# Design review: a minibinder for an Ideonella DUF3617 family protein

Target, a DUF3617 family protein from Ideonella: MKTSFPCAVAALSCALGLAAQAETLRLAPGTWTQQRQTWVNGQPLPTRDGGTSCVRAGDPGIDLDRALQHSFQSSGPWSCQSSNTVIGGGQLHSDFACTTPGGGHQKGTAQGSYGAEQYRLDLQSKGNAVTSSGEAVPGPDVALRLVFTGKRQAGGC

Starting binder: MKSLKEIVRELSEVAKELMKDPSEEVKDKIRNLAREILESEDASDEIKEQVKILLKQASNGDSDYEQIAMVFFPIIEKLKEEVKKIEES

In silico complex, binder last:
Amino acid sequence: MKTSFPCAVAALSCALGLAAQAETLRLAPGTWTQQRQTWVNGQPLPTRDGGTSCVRAGDPGIDLDRALQHSFQSSGPWSCQSSNTVIGGGQLHSDFACTTPGGGHQKGTAQGSYGAEQYRLDLQSKGNAVTSSGEAVPGPDVALRLVFTGKRQAGGC
Amino acid sequence: MKSLKEIVRELSEVAKELMKDPSEEVKDKIRNLAREILESEDASDEIKEQVKILLKQASNGDSDYEQIAMVFFPIIEKLKEEVKKIEES
């Protein structure tokens, strides 16, 4: 039974099996800064400032599907779903698939590490290229790699 | 009038610029070279269709350079292959 997400688990009159596992990542409270680097077909683009965010005590865990969506947001209106997710021991692994209404598709894997002071998330996927509006571009698949690194700064929010 | 080979060489140099220091100047270079390809009699219709998409992406004020690269880098690879075939024929 999920403790963080409602689950309609019932025995088979109420006899059904266990609900799906919650996909939650939690970061220590504090101010986090992030950097982002993207490879397109193995060609690196310059590392970018990924911004600053505040994690407060009591915040809900990070929803991986939404984090994946935000990772791809600069490339169009992506919607992502993760599967086969394992989170624990400072490690994360997941498969994912992302789509756009305009026919964009990317499938890949997420591999990550996290601790009290830092994290790294490495996304690798393959699928079609899309325009900024998410319309599929004709041609062969494009391989993407996105690496996010985060660091918790001293002090609070 | 530039040959397709020369245009592709210039695109490859612009790709190196994009990888080091993306800027509005780099977008302008991509747009100009895209227009030259569209006017070329040597470029195939298939490539011109893809180059029209690249031109639109590089002209979109909301597109960032990652979105441009997703279209741009595969097009350069294809253009290099087409120039090579022309030279070998």

Every structure and binding outcome here was predicted by computation, and none was measured.

## Ala69Val and Met70Gln

In the binder's fourth helix, Ala69 rested against the target's Leu45, and Met70 against its Val40 and Leu144. Of the starting design and the Ala69Val, Met70Gln variant, the better predicted binder was the starting design. Val69 added a contact with the target's Val40, but Gln70 no longer reached Leu144. A polar amide may have suited this hydrophobic patch poorly, though neither change was tested alone.

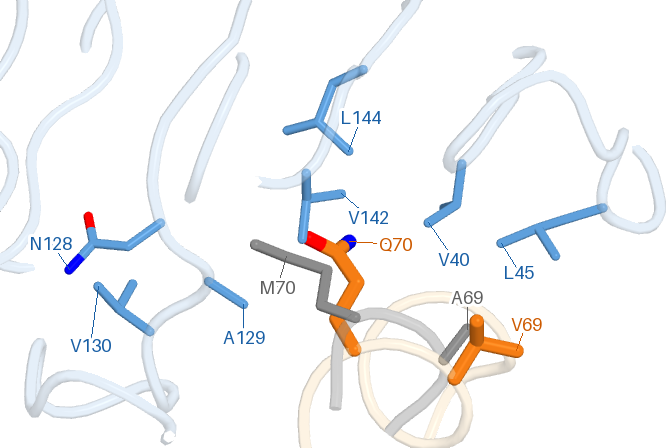
Met70Gln and Ala69Val near the target's Val40, Leu45 and Leu144, with old side chains gray, new ones orange and target residues blue. In every panel, a dashed line is a polar contact in that particular model; a bond that most other predictions lack is treated as absent in the text.

## Met19Val and Ala69Val

Met19, in the binder's first helix, lay against the target's loop residues Gln43 and Pro44, while Ala69 met Leu45. With Met19Val and Ala69Val in place, predicted binding fell sharply. Val19 met the target's Leu45 instead, and Val69 again touched Val40 and Leu45. Short, branched valine probably lacked methionine's reach along the loop.

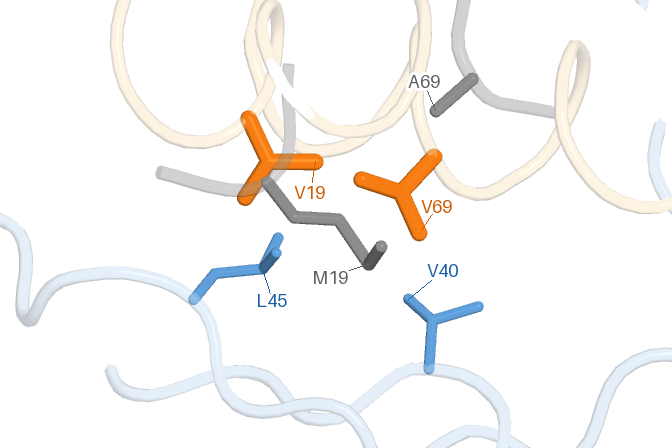
Met19Val and Ala69Val by the target's Val40 and Leu45, with the old binder laid onto the new pose.

## Ala69Asn and Glu77Thr

Ala69 sat against the target's Leu45, and Glu77, farther along the fourth helix, grazed its Asn41. Ala69Asn and Glu77Thr in the binder weakened predicted binding. Asn69 kept the Leu45 contact, and Thr77 met the target's Pro140. Placing an amide against leucine, with no hydrogen bond to the target in return, may have been costly.

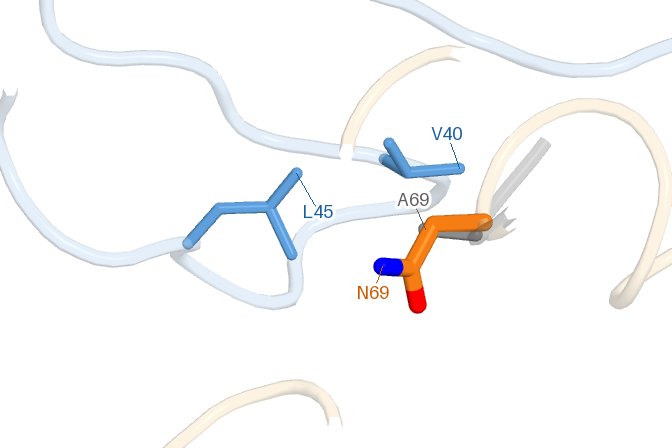
Ala69Asn beside the target's Val40 and Leu45.

## Gln57Glu and Gln67Thr

Gln57, in the third helix, touched the target's Thr131 and hydrogen-bonded to its Ser132 backbone. Gln67, in the fourth, bonded to the target's Ser74 backbone and touched Ser75 and Ser132. Swapping in Gln57Glu and Gln67Thr left a much stronger predicted binder, which became the best design so far.

Glu57 kept the backbone bond and added one to the Ser132 side chain, plausibly because a carboxylate is a good acceptor for a hydroxyl. Thr67 bonded to the target's Gln73 and nestled against Thr131 and Ser132. The binder's Met70 and Pro74 also gained contact with the target's Val142. The credit belonged to the pair.

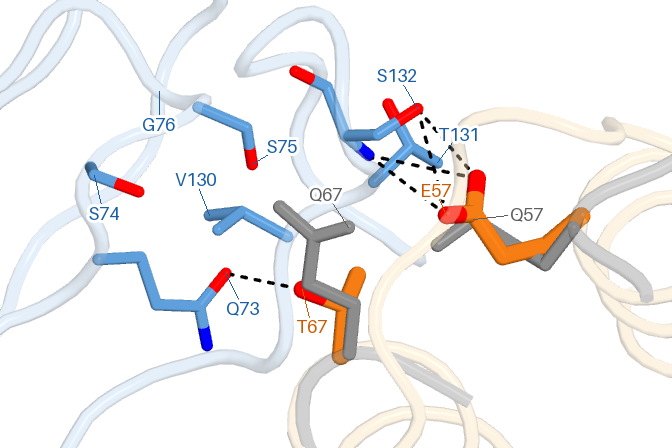
Gln67Thr and Gln57Glu among the target's Gln73, Ser74, Thr131 and Ser132.

## Leu18Met and Phe73Met

Leu18, in the first helix, brushed the target's Pro46, while Phe73, in the fourth, covered its Val40, Gln43 and Leu45. Between the best design so far and the Leu18Met, Phe73Met variant, the prediction favored the former. Met18 stayed marginal, and Met73 kept only Val40. The lost coverage may have mattered, with no new partner at position 73 to offset it.

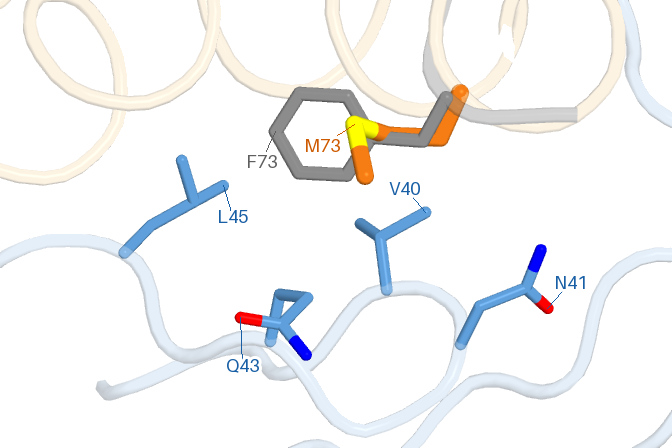
Phe73Met near the target's Val40, Gln43 and Leu45.

## Lys20Glu and Phe73Gln

Lys20, in the first helix, only skimmed the target's Pro46, and Phe73 spanned Val40, Gln43 and Leu45. With Lys20Glu and Phe73Gln, predicted binding stayed about level, and neither was kept. Glu20 remained peripheral. Gln73 touched the target's Val40 and Val142 and hydrogen-bonded to Asn41, while the binder's Met19 picked up Val40 and Leu45. These contacts may have made up for the ring.

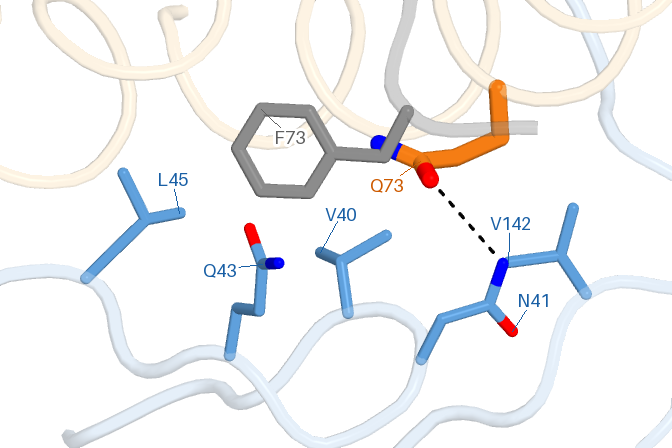
Phe73Gln with the target's Val40, Asn41 and Val142.

## Gln50Arg and Glu66Lys

Gln50, in the third helix, leaned on the target's Pro138. Glu66, in the fourth, formed salt bridges with the target's Arg36 and Arg48, hydrogen-bonded to Thr38 and touched Leu45. Gln50Arg and Glu66Lys greatly weakened predicted binding. Arg50 hardly reached the target, Lys66 put a positive charge beside Arg36, and the binder's Asp64 lost its own bridge to Arg48. Turning attraction into repulsion was the likeliest cause.

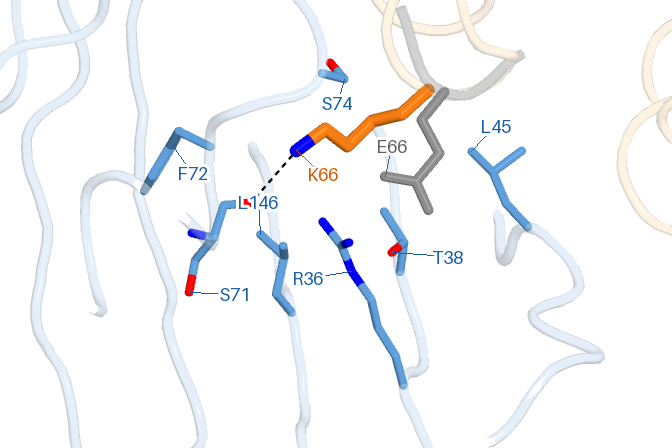
Glu66Lys near the target's Arg36, Thr38 and Ser71.

## Glu57Ala and Ser63Arg

Glu57 held the target's Ser132 by both backbone and side chain, while Ser63, in the loop before the fourth helix, just grazed that serine. Swapping in Glu57Ala and Ser63Arg left a far weaker predicted binder. Neither new residue made lasting contact with the target. Alanine's side chain cannot hydrogen-bond, so the lost hold on Ser132 probably contributed.

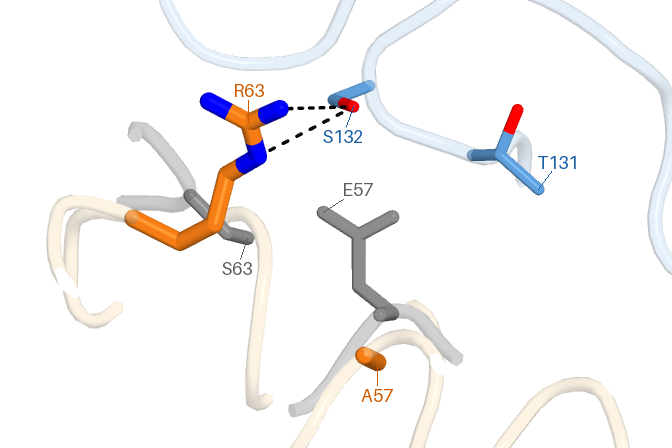
Glu57Ala and Ser63Arg near the target's Thr131 and Ser132.

## Met19Val and Phe73Tyr

Met19 lay along the target's Gln43 and Pro44, and Phe73 along Val40, Gln43 and Leu45. Against the Met19Val, Phe73Tyr variant, the best design so far was by far the better predicted binder. Val19 only skimmed the target's loop, and Tyr73 lost Leu45 without gaining a hydrogen bond. Met19Val had accompanied a large drop before, making it the stronger suspect.

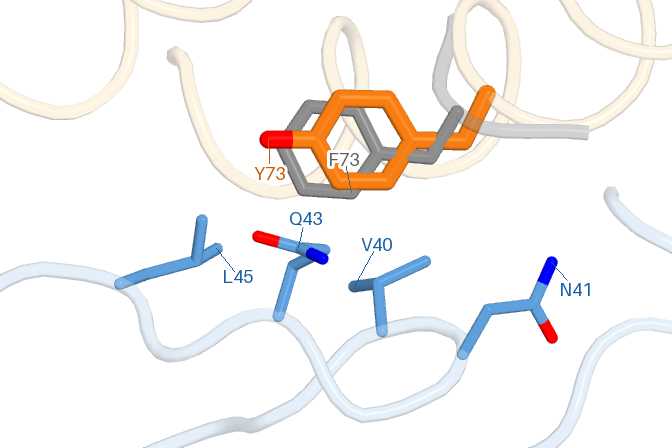
Phe73Tyr beside the target's Val40, Gln43 and Leu45.

## Ile53Val and Asn60Ile

Ile53, in the third helix, rested on the target's Val137 and Pro138, and the binder's loop residue Asn60 hydrogen-bonded to Ser132. With Ile53Val and Asn60Ile, predicted binding held roughly steady, and the variant was set aside. Val53 kept only Val137, and Ile60 lost the bond. Both lost contacts seemed dispensable, perhaps because Glu57 still held the target's Ser132 and the binder's Val71 now met Val137.

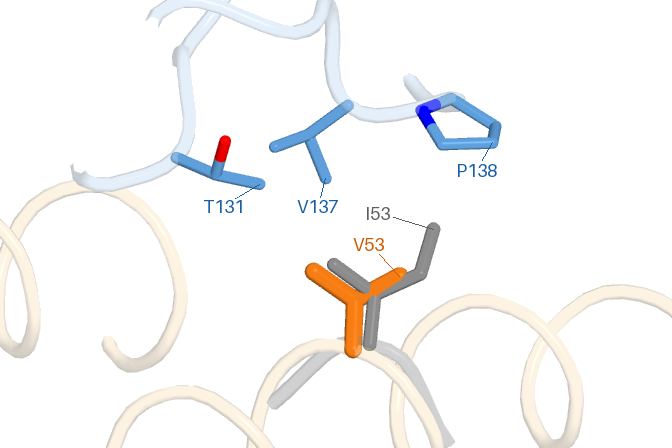
Ile53Val near the target's Val137 and Pro138.

## Gln50Gly and Phe73Arg

Gln50 touched the target's Pro138, and Phe73 its Val40, Gln43 and Leu45. Gln50Gly and Phe73Arg left predicted binding essentially as it was, and were not carried forward. Gly50 had no stable contact, suggesting that Gln50 contributed little. Arg73 lay against the target's Asn41 and Val142, and the binder's Met19 again took up Val40 and Leu45, echoing the rearrangement seen with glutamine at position 73.

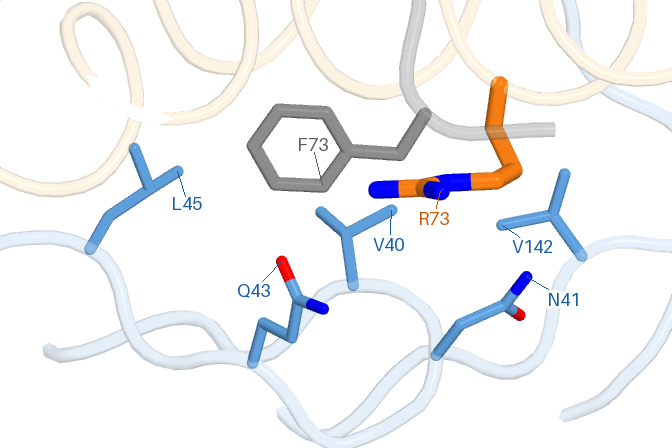
Phe73Arg with the target's Val40, Asn41 and Val142.

## Glu66Asn and Glu77Met

Glu66 bridged the target's Arg36 and Arg48 and bonded to Thr38, and Glu77 by now hydrogen-bonded to its Asn41. Swapping in Glu66Asn and Glu77Met left a much weaker predicted binder. Asn66 retained only the target's Leu45, and Met77 merely brushed Pro140. No repelling charge had been added, so losing the glutamates' polar interactions appeared damaging enough.

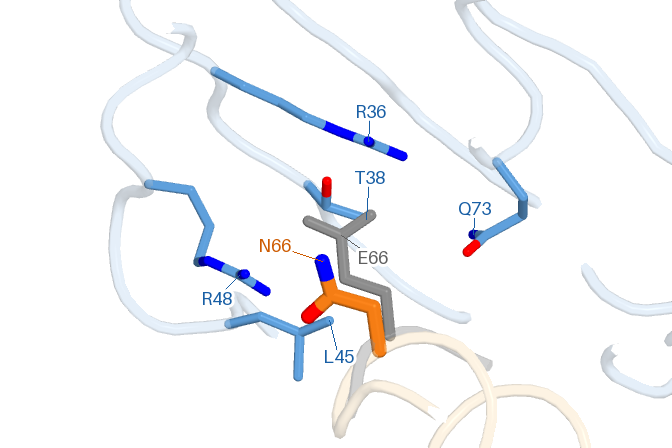
Glu66Asn near the target's Arg36, Thr38, Leu45 and Arg48.

## Gln50Met and Tyr65Arg

Gln50 met the target's Pro138, and Tyr65, early in the fourth helix, now only grazed its Leu45. Of the best design so far and the Gln50Met, Tyr65Arg variant, the former was predicted to bind far better. Met50 kept its contact. Arg65 bonded to the target's Pro46 backbone but sat against Arg48, and the binder's Met19 and Pro22 lost their contacts from Gln43 to Pro46. Repulsion between the arginines may have unsettled that side of the interface.

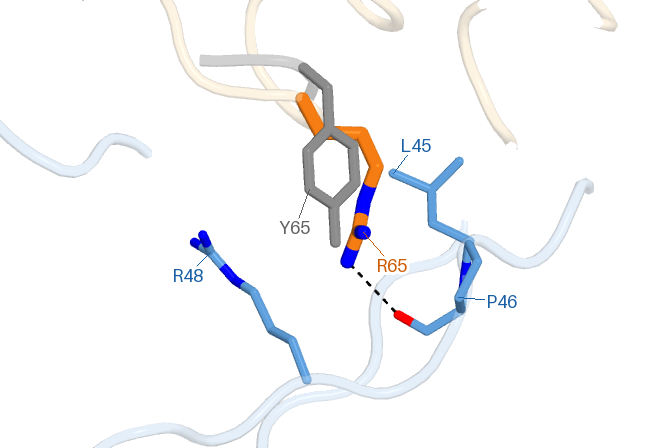
Tyr65Arg beside the target's Pro46 and Arg48.

## Tyr65His and Val71Ile

Both fourth-helix residues made only glancing contact, Tyr65 with the target's Leu45 and Val71 with its Ala129, Val130 and Val137. With Tyr65His and Val71Ile in place, predicted binding rose, and this variant became the best design so far.

His65 lay against the target's Arg48, which a mostly neutral ring could do without arginine's repulsion. Ile71, one carbon larger than valine, settled against the target's Thr131 and Val137, probably filling spare room. The binder's Thr67 gained a bond to the target's Ser74 backbone, though Met70 lost Val130 and Val142. The two changes' shares were not separated.

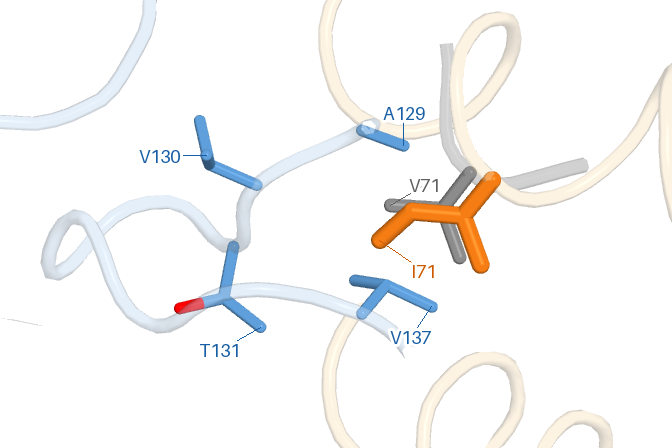
Val71Ile among the target's Ala129, Val130, Thr131 and Val137.

## Glu49Thr and Asp64Tyr

Glu49, in the third helix, skimmed the target's Pro138, and the binder's loop residue Asp64 formed a salt bridge with Arg48. Glu49Thr and Asp64Tyr weakened predicted binding. Thr49 fell out of contact, and Tyr64 lay against the target's Ser74. That contact was probably a poor trade for the charge pair.

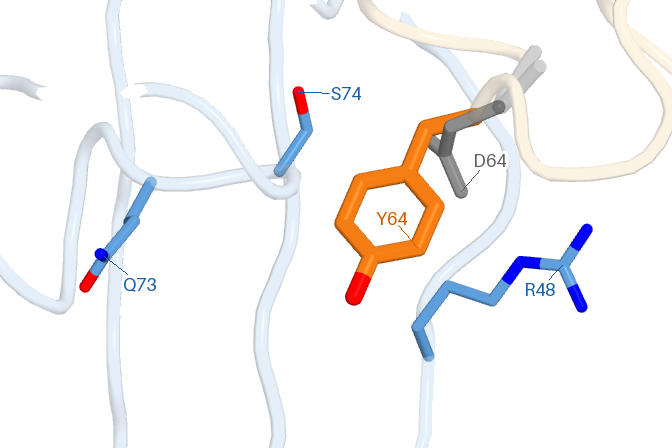
Asp64Tyr near the target's Arg48 and Ser74.

## Met19Val and Pro74Ala

Met19 touched the target's Gln43 and Pro44, and Pro74, in the binder's fourth helix, rested on its Val142. Swapping in Met19Val and Pro74Ala left a far weaker predicted binder. Val19 shifted to the target's Leu45, and Ala74 hardly reached Val142. Met19Val had now accompanied large drops with three different partners, which pointed to the lost methionine and left the cost of Pro74Ala uncertain.

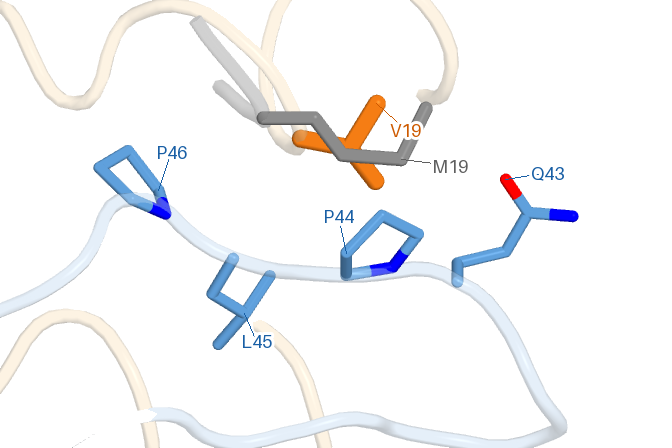
Met19Val beside the target's Gln43, Pro44, Leu45 and Pro46.

## Gln50Leu and Glu66Ser

Gln50 lay on the target's Pro138, and Glu66 engaged its Arg36, Thr38 and Arg48. Compared with the Gln50Leu, Glu66Ser variant, the best design so far was much the better predicted binder. Leu50 preserved its contact, but Ser66 only brushed the target. Short and uncharged, serine could not form the salt bridges, which probably explained the drop.

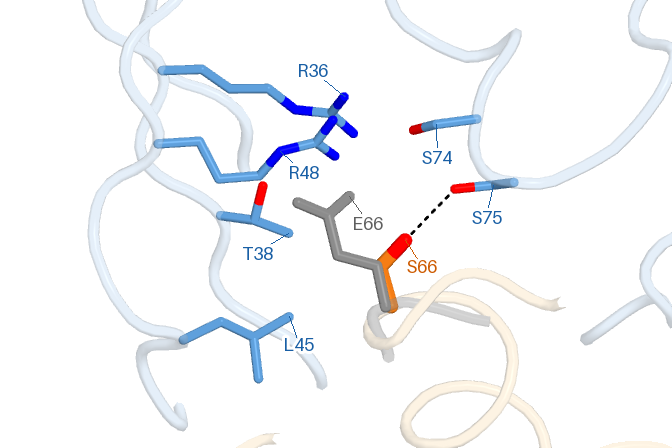
Glu66Ser near the target's Arg36, Thr38 and Arg48.

## Glu57Ile and Glu66Arg

Glu57 hydrogen-bonded to the target's Ser132, and Glu66 paired with its Arg36 and Arg48. With Glu57Ile and Glu66Arg, predicted binding fell steeply. Ile57 only grazed the target's Thr131. Arg66 hydrogen-bonded to the target's Ser71, Phe72, Ser74 and Ser75, but brought like charge near Arg36. The new bonds apparently could not replace what the two glutamates had provided.

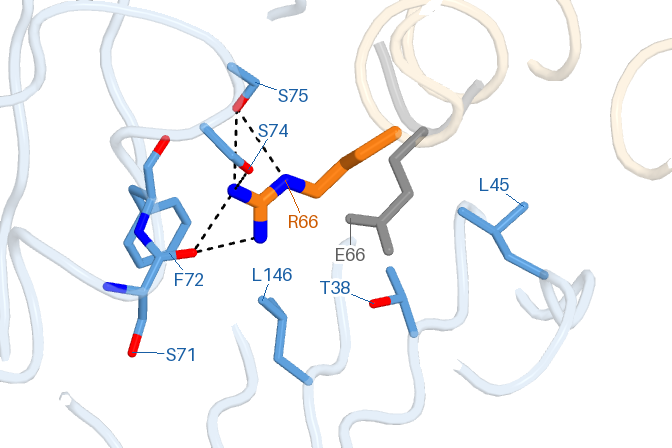
Glu66Arg among the target's Ser71, Phe72, Ser74 and Ser75.

## The final design

The best design overall carried Gln57Glu, Tyr65His, Gln67Thr and Val71Ile. It was predicted to bind far better than the starting design, with a confidently modelled interface.

Final binder: MKSLKEIVRELSEVAKELMKDPSEEVKDKIRNLAREILESEDASDEIKEQVKILLKEASNGDSDHETIAMIFFPIIEKLKEEVKKIEES

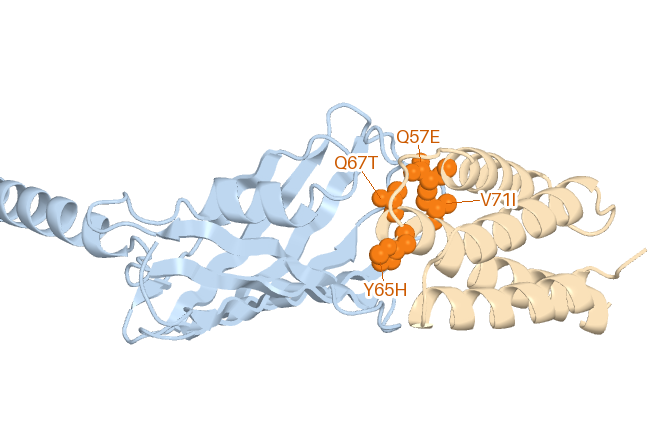
The final complex, with the target pale blue, the binder pale orange and the side chains that differ from the start as orange spheres.

## What this target wants from a binder

Although changes always came in pairs, the predictions most consistently favored acidic side chains facing the target's Arg36 and Arg48. Every variant that replaced the binder's Glu66 fared far worse, and Asp64 appeared to support it. Positive charge at binder positions 65 and 66 looked best avoided, while histidine at 65 was part of a gain.

At the target's Thr131 and Ser132, the predictions favored a hydrogen-bonding glutamate at binder position 57 over nonpolar replacements, together with a compact threonine at 67. On the hydrophobic surfaces they favored methionine rather than valine at 19 for the target's Gln43 and Pro44, alanine at 69 against Leu45, methionine at 70 against Leu144, and isoleucine at 71 against Val137.

Binder positions 50, 53 and 60 looked more forgiving. So did 73, where glutamine and arginine reached the target's Asn41 and Val142 in variants that roughly matched phenylalanine in predicted binding, while those carrying methionine or tyrosine fell short.